How does a small protein grip a surface where a few greasy side chains lie among hydroxyls, amides and carboxylates? Covering the greasy ones releases ordered water, but every polar group buried alongside them needs a new partner. That is the problem posed by this site of strands and loops on a cell wall surface anchor family protein from Streptococcus pneumoniae.

The target sequence is: MVPKTATSTETKTITRIIHYVDKVTNQNVKEDVVQPVTLSRTKTENKVTGVVTYGEWTTGNWDEVISGKIDKYKDPDIPTVESQEVTSDSSDKEITVRYDRLSTPDKPTPEPGTPKLKLQ

The starting minibinder, 93 residues long, is: SSEVTDKEFEYRGRNIKMRFVEVNGRIYAQVFFDAEDEKNPSAALPYELEGDEVILKLYFDGELYEKRIPRRNFSSEDLKEEFKNFFLSVLDQ

Structure prediction before any mutation:
């Protein structure tokens, strides 16, 4: 007996990526955070007519991410990447968190007339 | 939107999930030692392109590991296999 309707699940994934970089060099200072969120809806096909109907998309959420301290760096420009709702209309998102390196501790300034190798 | 591929396998008594998230042609590879965890990877494997090389990187246990391989016409599956082999080689250290 052939069913007259078929029901399946349609999905899509929308991802937020957080990069953490040295603000001067743009080199990564810790691993990226990758937050995929998968939304779904029902899909119903009438096998007799071929007509397809859809249920509503679910929604999701990118949870907040605390950036945290990194040794030898000041606090980041974005201390916390905020939680954000994800809907079927959302797009993939990239956020860059920038860290400024701590100043080198004071060191003695070379005196004028410094070692003979330098003077030639 | 993005594409997600999960590959689960056992290696030397460990259950490992590698997740590959593809966003705008860029692959983000992650490792989970807990396959049920959807949020907190144990490691990440970025890559860079530099001239005639692909530079695979692994942030693992507080350290950065790198492997340089020749740049080729890799399919995305070939690149995913290179990530897996690189990760397993670091585990074998």
């Amino acid at each position: 007996m052939v069913p007259k309707t078929a029901t399946s699940t349609e999905t899509k994934t929308i991802t937020r990526i957080i990069h953490y970089v040295d603000k001067v060099t743009n080199q990564n200072v810790k691993e990226d955070v990758v937050q995929p969120v998968t939304l779904s809806r029902t899909k119903t096909e009438n096998k007799v007519t071929g007509v397809v109907t859809y249920g509503e998309w679910t929604t999701g959420n990118w949870d907040e991410v605390i950036s945290g301290k990194i040794d030898k760096y000041k606090d980041p420009d974005i201390p916390t990447v905020e939680s954000q709702e994800v809907t079927s209309d959302s797009s993939d998102k990239e956020i860059t968190v920038r860290y400024d390196r701590l100043s080198t501790p004071d060191k003695p300034t070379p005196e004028p007339g410094t070692p003979k190798l330098k003077l030639q | 939107s993005s594409e997600v591929t999960d590959k689960e396998f056992e290696y030397r008594g460990r259950n490992i999930k590698m997740r590959f998230v593809e966003v705008n042609g860029r692959i983000y590879a992650q490792v989970f030692f807990d396959a049920e965890d959807e949020k907190n990877p144990s490691a990440a494997l970025p890559y860079e392109l530099e001239g005639d090389e692909v530079i695979l990187k692994l942030y693992f246990d507080g350290e950065l590991y790198e492997k340089r391989i020749p740049r080729r016409n890799f399919s995305s599956e070939d690149l995913k296999e290179e990530f897996k082999n690189f990760f397993l080689s670091v585990l074998d250290q």

All structures here are predicted, and each mutation's effect is inferred from those models rather than measured.

Initially, binder S1, S2 and V4 meet target T13, T15 and D92, while binder V21, V23 and Y28 cover target T15, I17 and V34. Binder A44 and Y59 rest against target E31, and binder K39 pairs with target D63. The starting design serves as the current lead until a variant outranks it.

The first variant combines R to Q at position 19 with V to A at position 23. The predicted verdict is a large loss. Either binder residue at 19 only grazes target P36. V23 nestles against target T15, I17 and D92, which alanine scarcely reaches, and the binder shifts, bringing its N24 against target E94. Lost packing is a plausible cause, though the two mutations cannot be separated.

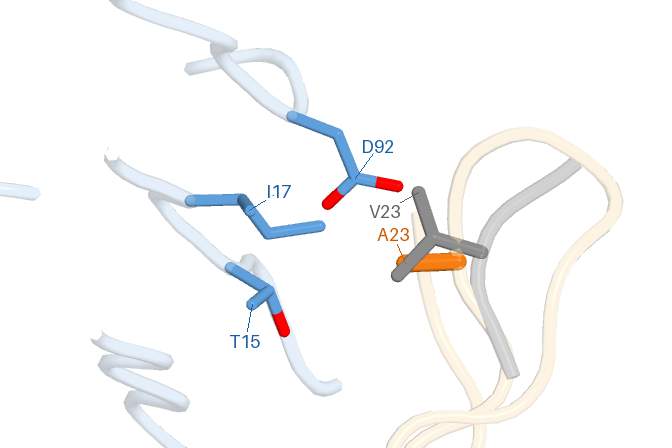
V to A at binder position 23, with the old side chain gray, the new one orange, and target T15, I17 and D92 blue. Only one of the repeated predictions is pictured each time, with dashes for its possible hydrogen bonds; the text follows the consensus of the predictions, so the two can differ.

Introduce P to K at position 46, and what you get is a predicted improvement in binding. Proline, in the binder's fourth strand, makes no lasting contact. Lysine hydrogen-bonds to target N28 and lies along target D32, forming a salt bridge. The binder also repositions, and its Q30 gains a hydrogen bond to the backbone of target V34. This variant becomes the current lead.

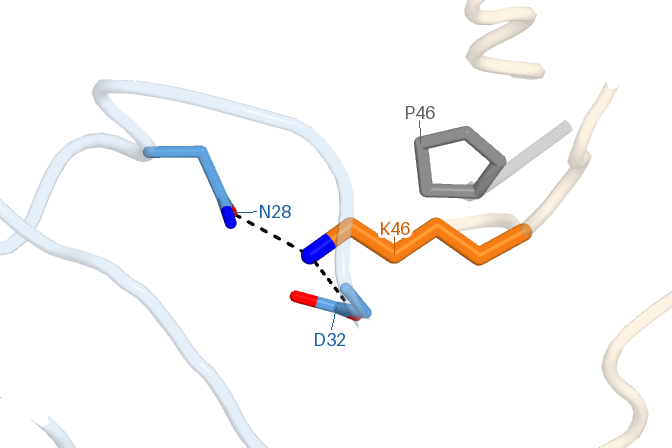
P to K at position 46, near target N28 and D32.

If the binder is edited from L to P at position 64, it is expected to bind about as strongly. Neither residue, in the sixth strand, engages the target, and the current lead stays.

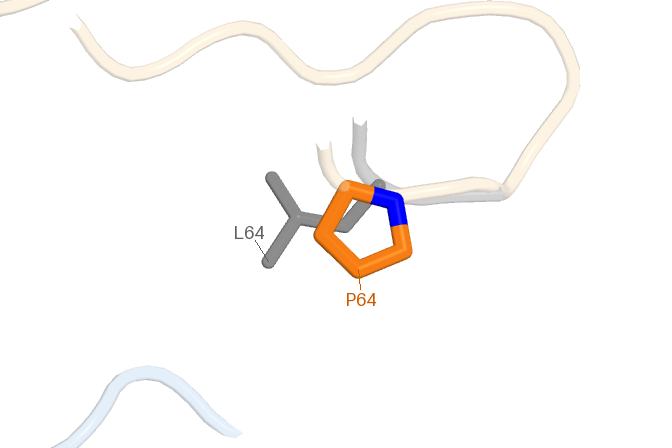
L to P at position 64, with no target residue close enough to show.

Judged against the current lead, a variant with S to Q at position 1 and K to E at position 46 has a far looser predicted hold. The model cannot place it reliably. Binder S1 bonds to target D92 through its backbone, which glutamine could also supply. Glutamate replacing the lysine beside target D32 suggests repulsion, but neither mutation is tested alone.

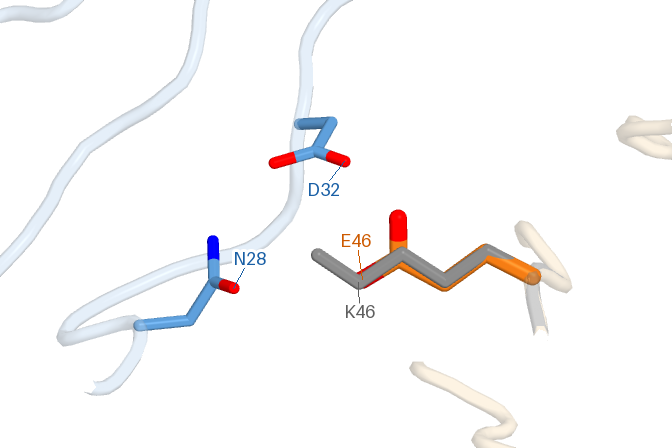
K to E at position 46, overlaid on the earlier pose near target N28 and D32.

Take Y to H at position 59, and the computed verdict is a loss. Both rings, projecting from the fifth strand, lean on target E31. The contacts do not explain the difference, although histidine offers a smaller, more polar surface.

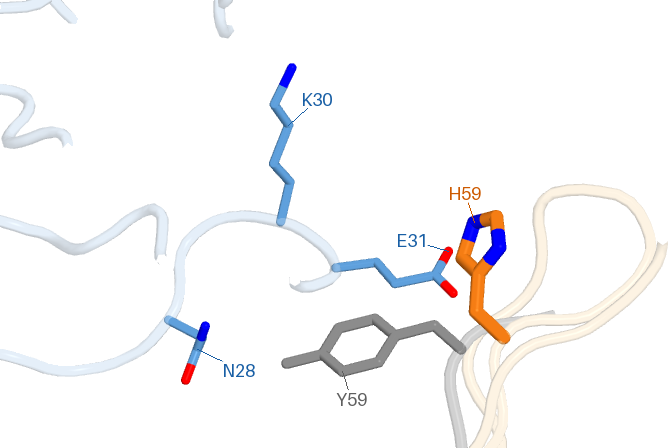
Y to H at position 59, near target N28, K30 and E31.

Introduce Y to K at position 28, and predicted binding declines steeply. The tyrosine, in the third strand, covers target I17 and V34; with lysine, no dependable arrangement emerges. A flexible, charged chain is probably a poor cover for these hydrocarbon side chains.

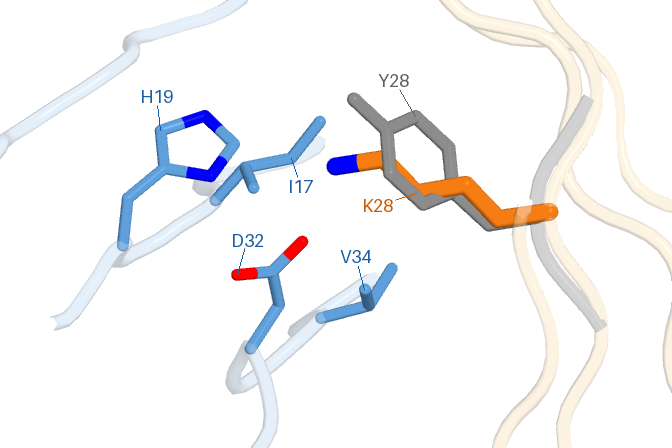
Y to K at position 28, overlaid on the earlier pose near target I17, H19, D32 and V34.

With S to N at position 2 and Y to L at position 28, the binder is expected to bind far less strongly. Its placement becomes uncertain. Binder S2 ordinarily hydrogen-bonds to the target T13 backbone and to target T15 and D92. Since that network and the ring at 28 change together, either could be responsible.

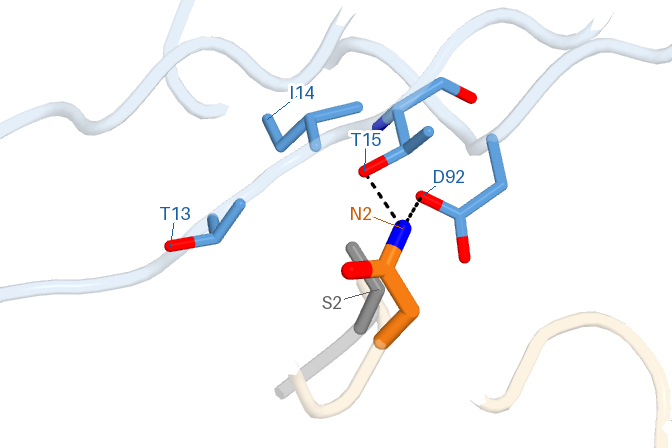
S to N at position 2, near target T13, I14, T15 and D92.

Next to the current lead, the variant with Y to S at position 28 has a looser modelled hold. Serine loses target I17 and only brushes target V34. Binder V21 also leaves target P36, and binder N24 loses a hydrogen bond to target E94. Removing the ring appears costly, though less so than substituting lysine.

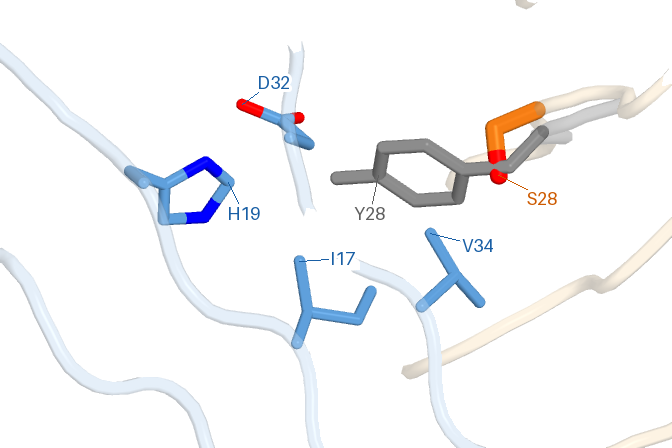
Y to S at position 28, near target I17, H19, D32 and V34.

For Y to K at position 59, the predicted verdict is a large loss. Lysine keeps the packing on target E31 and adds a salt bridge, while distant binder S2 loses one hydrogen bond to the target T13 backbone. An exposed ion pair competes with water and may not repay the loss of a broad ring.

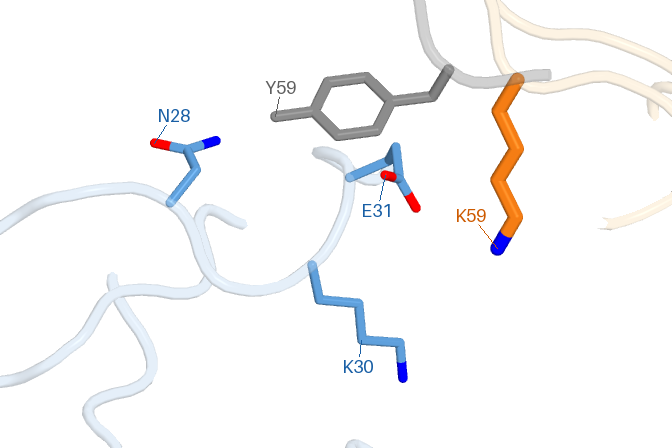
Y to K at position 59, near target N28, K30 and E31.

Introduce Y to W at position 59, and computed binding improves. Tryptophan retains target E31 and extends to target K30. Charged side chains have hydrocarbon stems that a flat ring can lie against, and the results for histidine, lysine and tryptophan together suggest that aromatic area matters here. W59 joins K46 in the current lead.

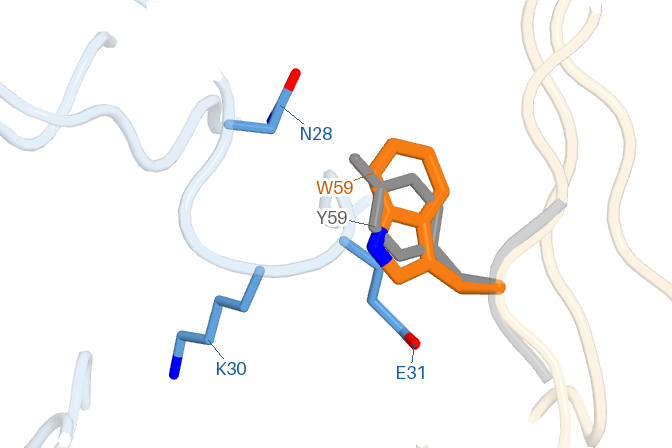
Y to W at position 59, near target N28, K30 and E31.

Edited from A to L at position 44 and from L to P at position 64, the binder is predicted to bind more strongly. In the current lead, A44 in the fourth strand no longer keeps steady contact. Leucine reaches target E31, D32 and V34, although binder V23 slips off target T15 and binder W59 off target K30. Position 64 remains out of contact, and its mutation was neutral alone, so leucine is the likelier contributor. Both mutations are carried forward.

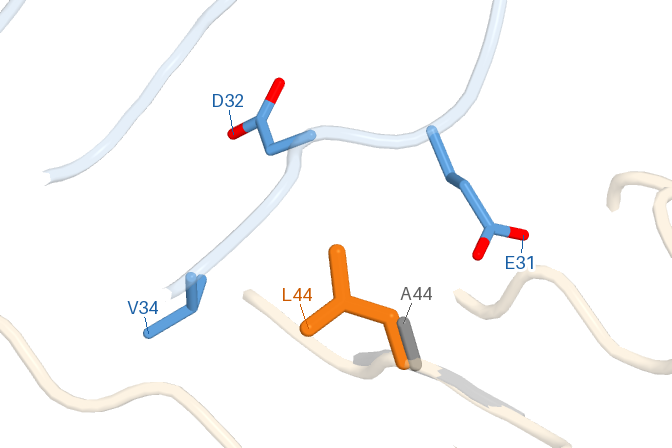
A to L at position 44, near target E31, D32 and V34.

Judged against this new lead, the variant with V to R at position 23 has a much looser predicted hold. Valine, in the second strand, fits against target I17 and D92, whereas arginine leaves the model without a trustworthy complex. Despite the nearby acid, the spot may suit only a compact nonpolar side chain.

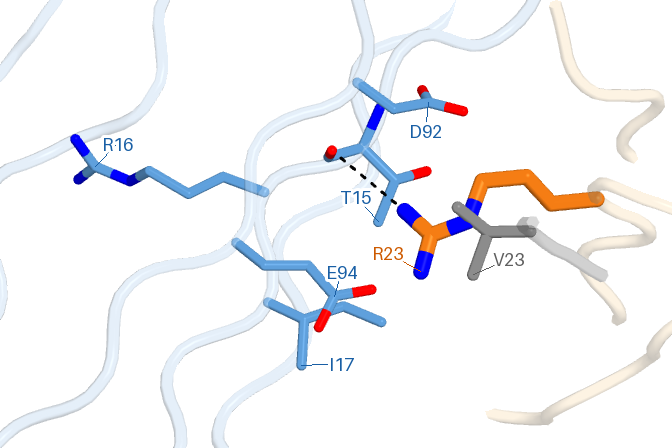
V to R at position 23, near target T15, I17, D92 and E94.

Try L to R at position 44, and the modelled verdict is a loss. Arginine lies against target E31 and forms a salt bridge, but gives up target D32 and V34. The ion pair apparently does not offset the lost coverage and the added bulk and charge.

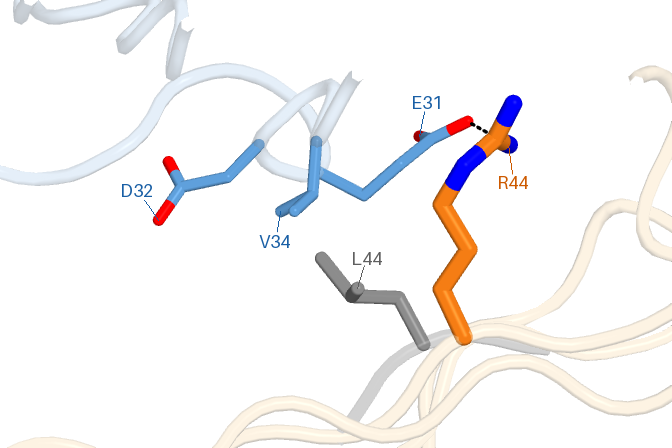
L to R at position 44, near target E31, D32 and V34.

Introduce Y to R at position 28, and the prediction is a sharp decline in binding. Arginine still touches target I17 and V34 and adds a salt bridge to target D32. Some packing appears elsewhere, but binder S1, V21 and R26 lose target D92, P36 and E94, respectively. As with lysine, positive charge over this hydrophobic patch seems to unsettle the wider interface.

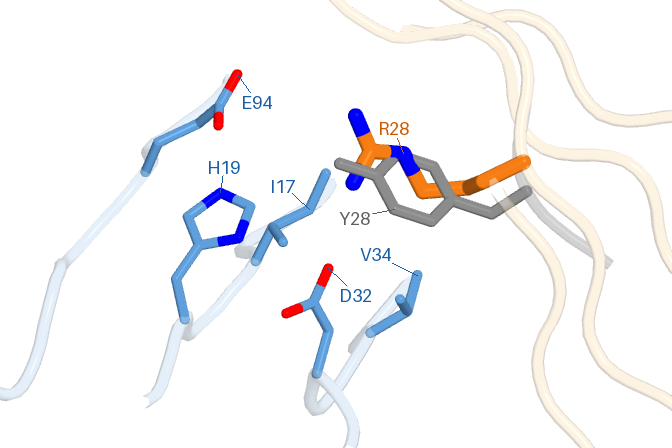
Y to R at position 28, near target I17, D32 and V34.

If Q becomes N at position 30, the binder should bind about as strongly in the model. Both amides, on the third strand, hydrogen-bond to the backbone of target V34, so one methylene seems dispensable. The current lead keeps Q30.

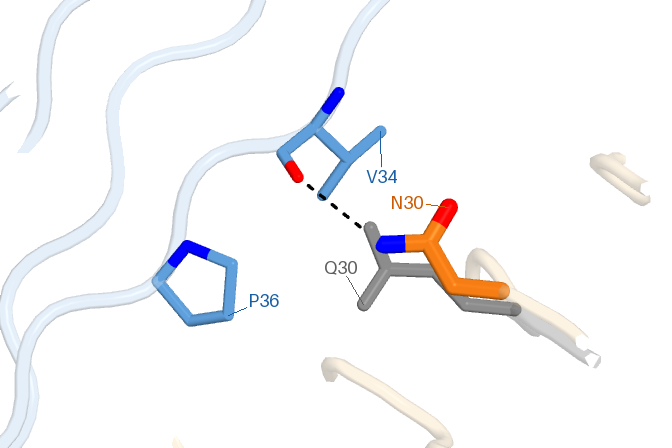
Q to N at position 30, near target V34 and P36.

Compared with the current lead, the variant with L to N at position 44 has a predicted hold neither clearly firmer nor looser. Asparagine exchanges leucine's packing for a hydrogen bond to target E31, and binder R26 loses its salt bridge with target E94. Hydrophobic contact is apparently only one way to serve this position. L44 stays.

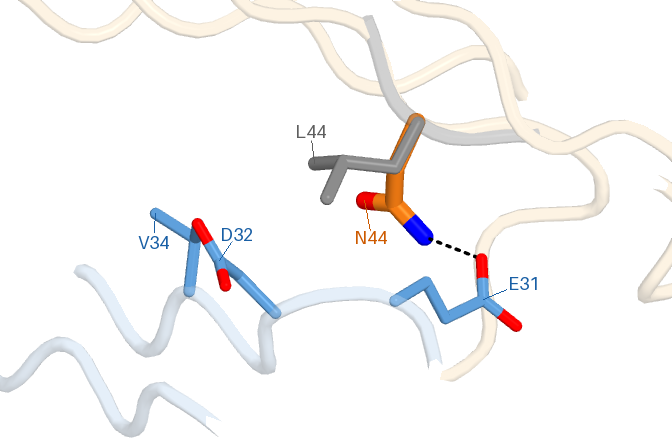
L to N at position 44, near target E31, D32 and V34.

For S to I at position 2, the computed verdict is a large loss. The model finds no reliable placement. Isoleucine lacks a hydroxyl and adds branched bulk, so it probably disrupts the serine's close hydrogen bonding with target T13, T15 and D92.

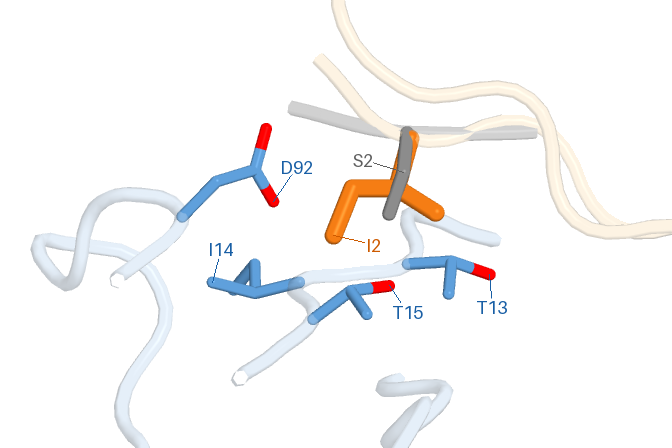
S to I at position 2, overlaid on the earlier pose near target T13, T15 and D92.

Introduce K to P at position 46 with W to F at position 59, and predicted binding falls a long way. Proline abandons target N28 and D32, and phenylalanine loses the tryptophan's current contacts with target N28 and E31. Binder L44 and R26 also lose target D32 and E94, respectively, though binder V23 regains target T15. The cost cannot be divided between the mutations.

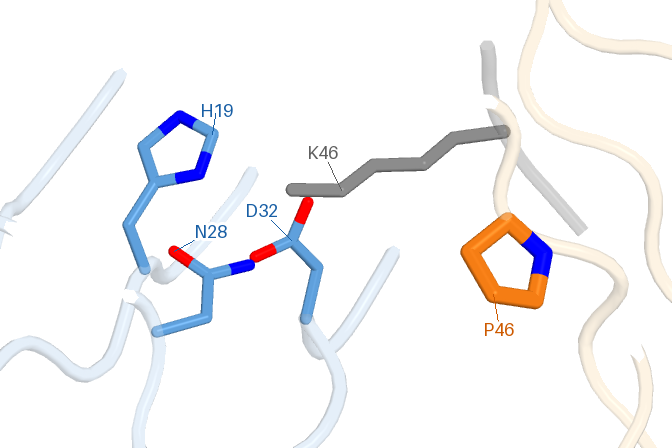
K to P at position 46, near target H19, N28 and D32.

The best design therefore carries A to L at position 44, P to K at position 46, Y to W at position 59 and L to P at position 64. It ranks far above the start, with a confidently predicted interface.

Its sequence is: SSEVTDKEFEYRGRNIKMRFVEVNGRIYAQVFFDAEDEKNPSALLKYELEGDEVILKLWFDGEPYEKRIPRRNFSSEDLKEEFKNFFLSVLDQ

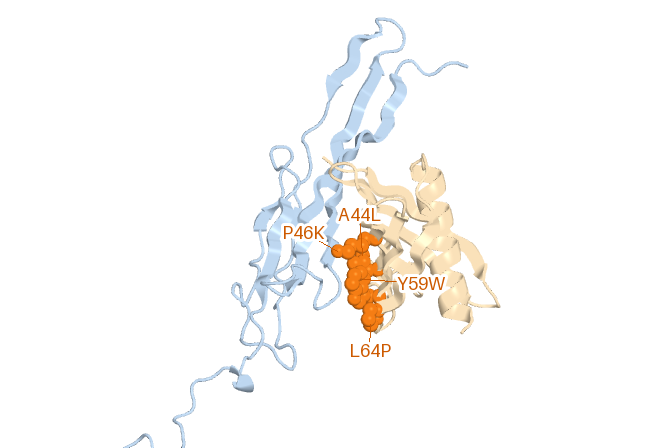
The final complex, with the target pale blue, the binder pale orange and the changed side chains as orange spheres.

The predictions favor a binder that covers the target's hydrophobic patch with uncharged side chains: a compact valine at 23 against target I17, and tyrosine at 28 across target I17 and V34. They also favor serine at 2, hydrogen-bonding to target T13, T15 and D92. Along the target loop from N28 to D32, they favor lysine at 46, a broad tryptophan ring at 59, and leucine or asparagine at 44. Either amide serves at 30, and position 64 appears incidental.

What the predictions disfavor is bulky hydrocarbon at 2, a small side chain at 28, histidine at 59, and positive charge at 23, 28, 44 or 59. Although the site is rich in acids, a new salt bridge accompanies a predicted gain only at 46, where it displaces no existing contact with the target.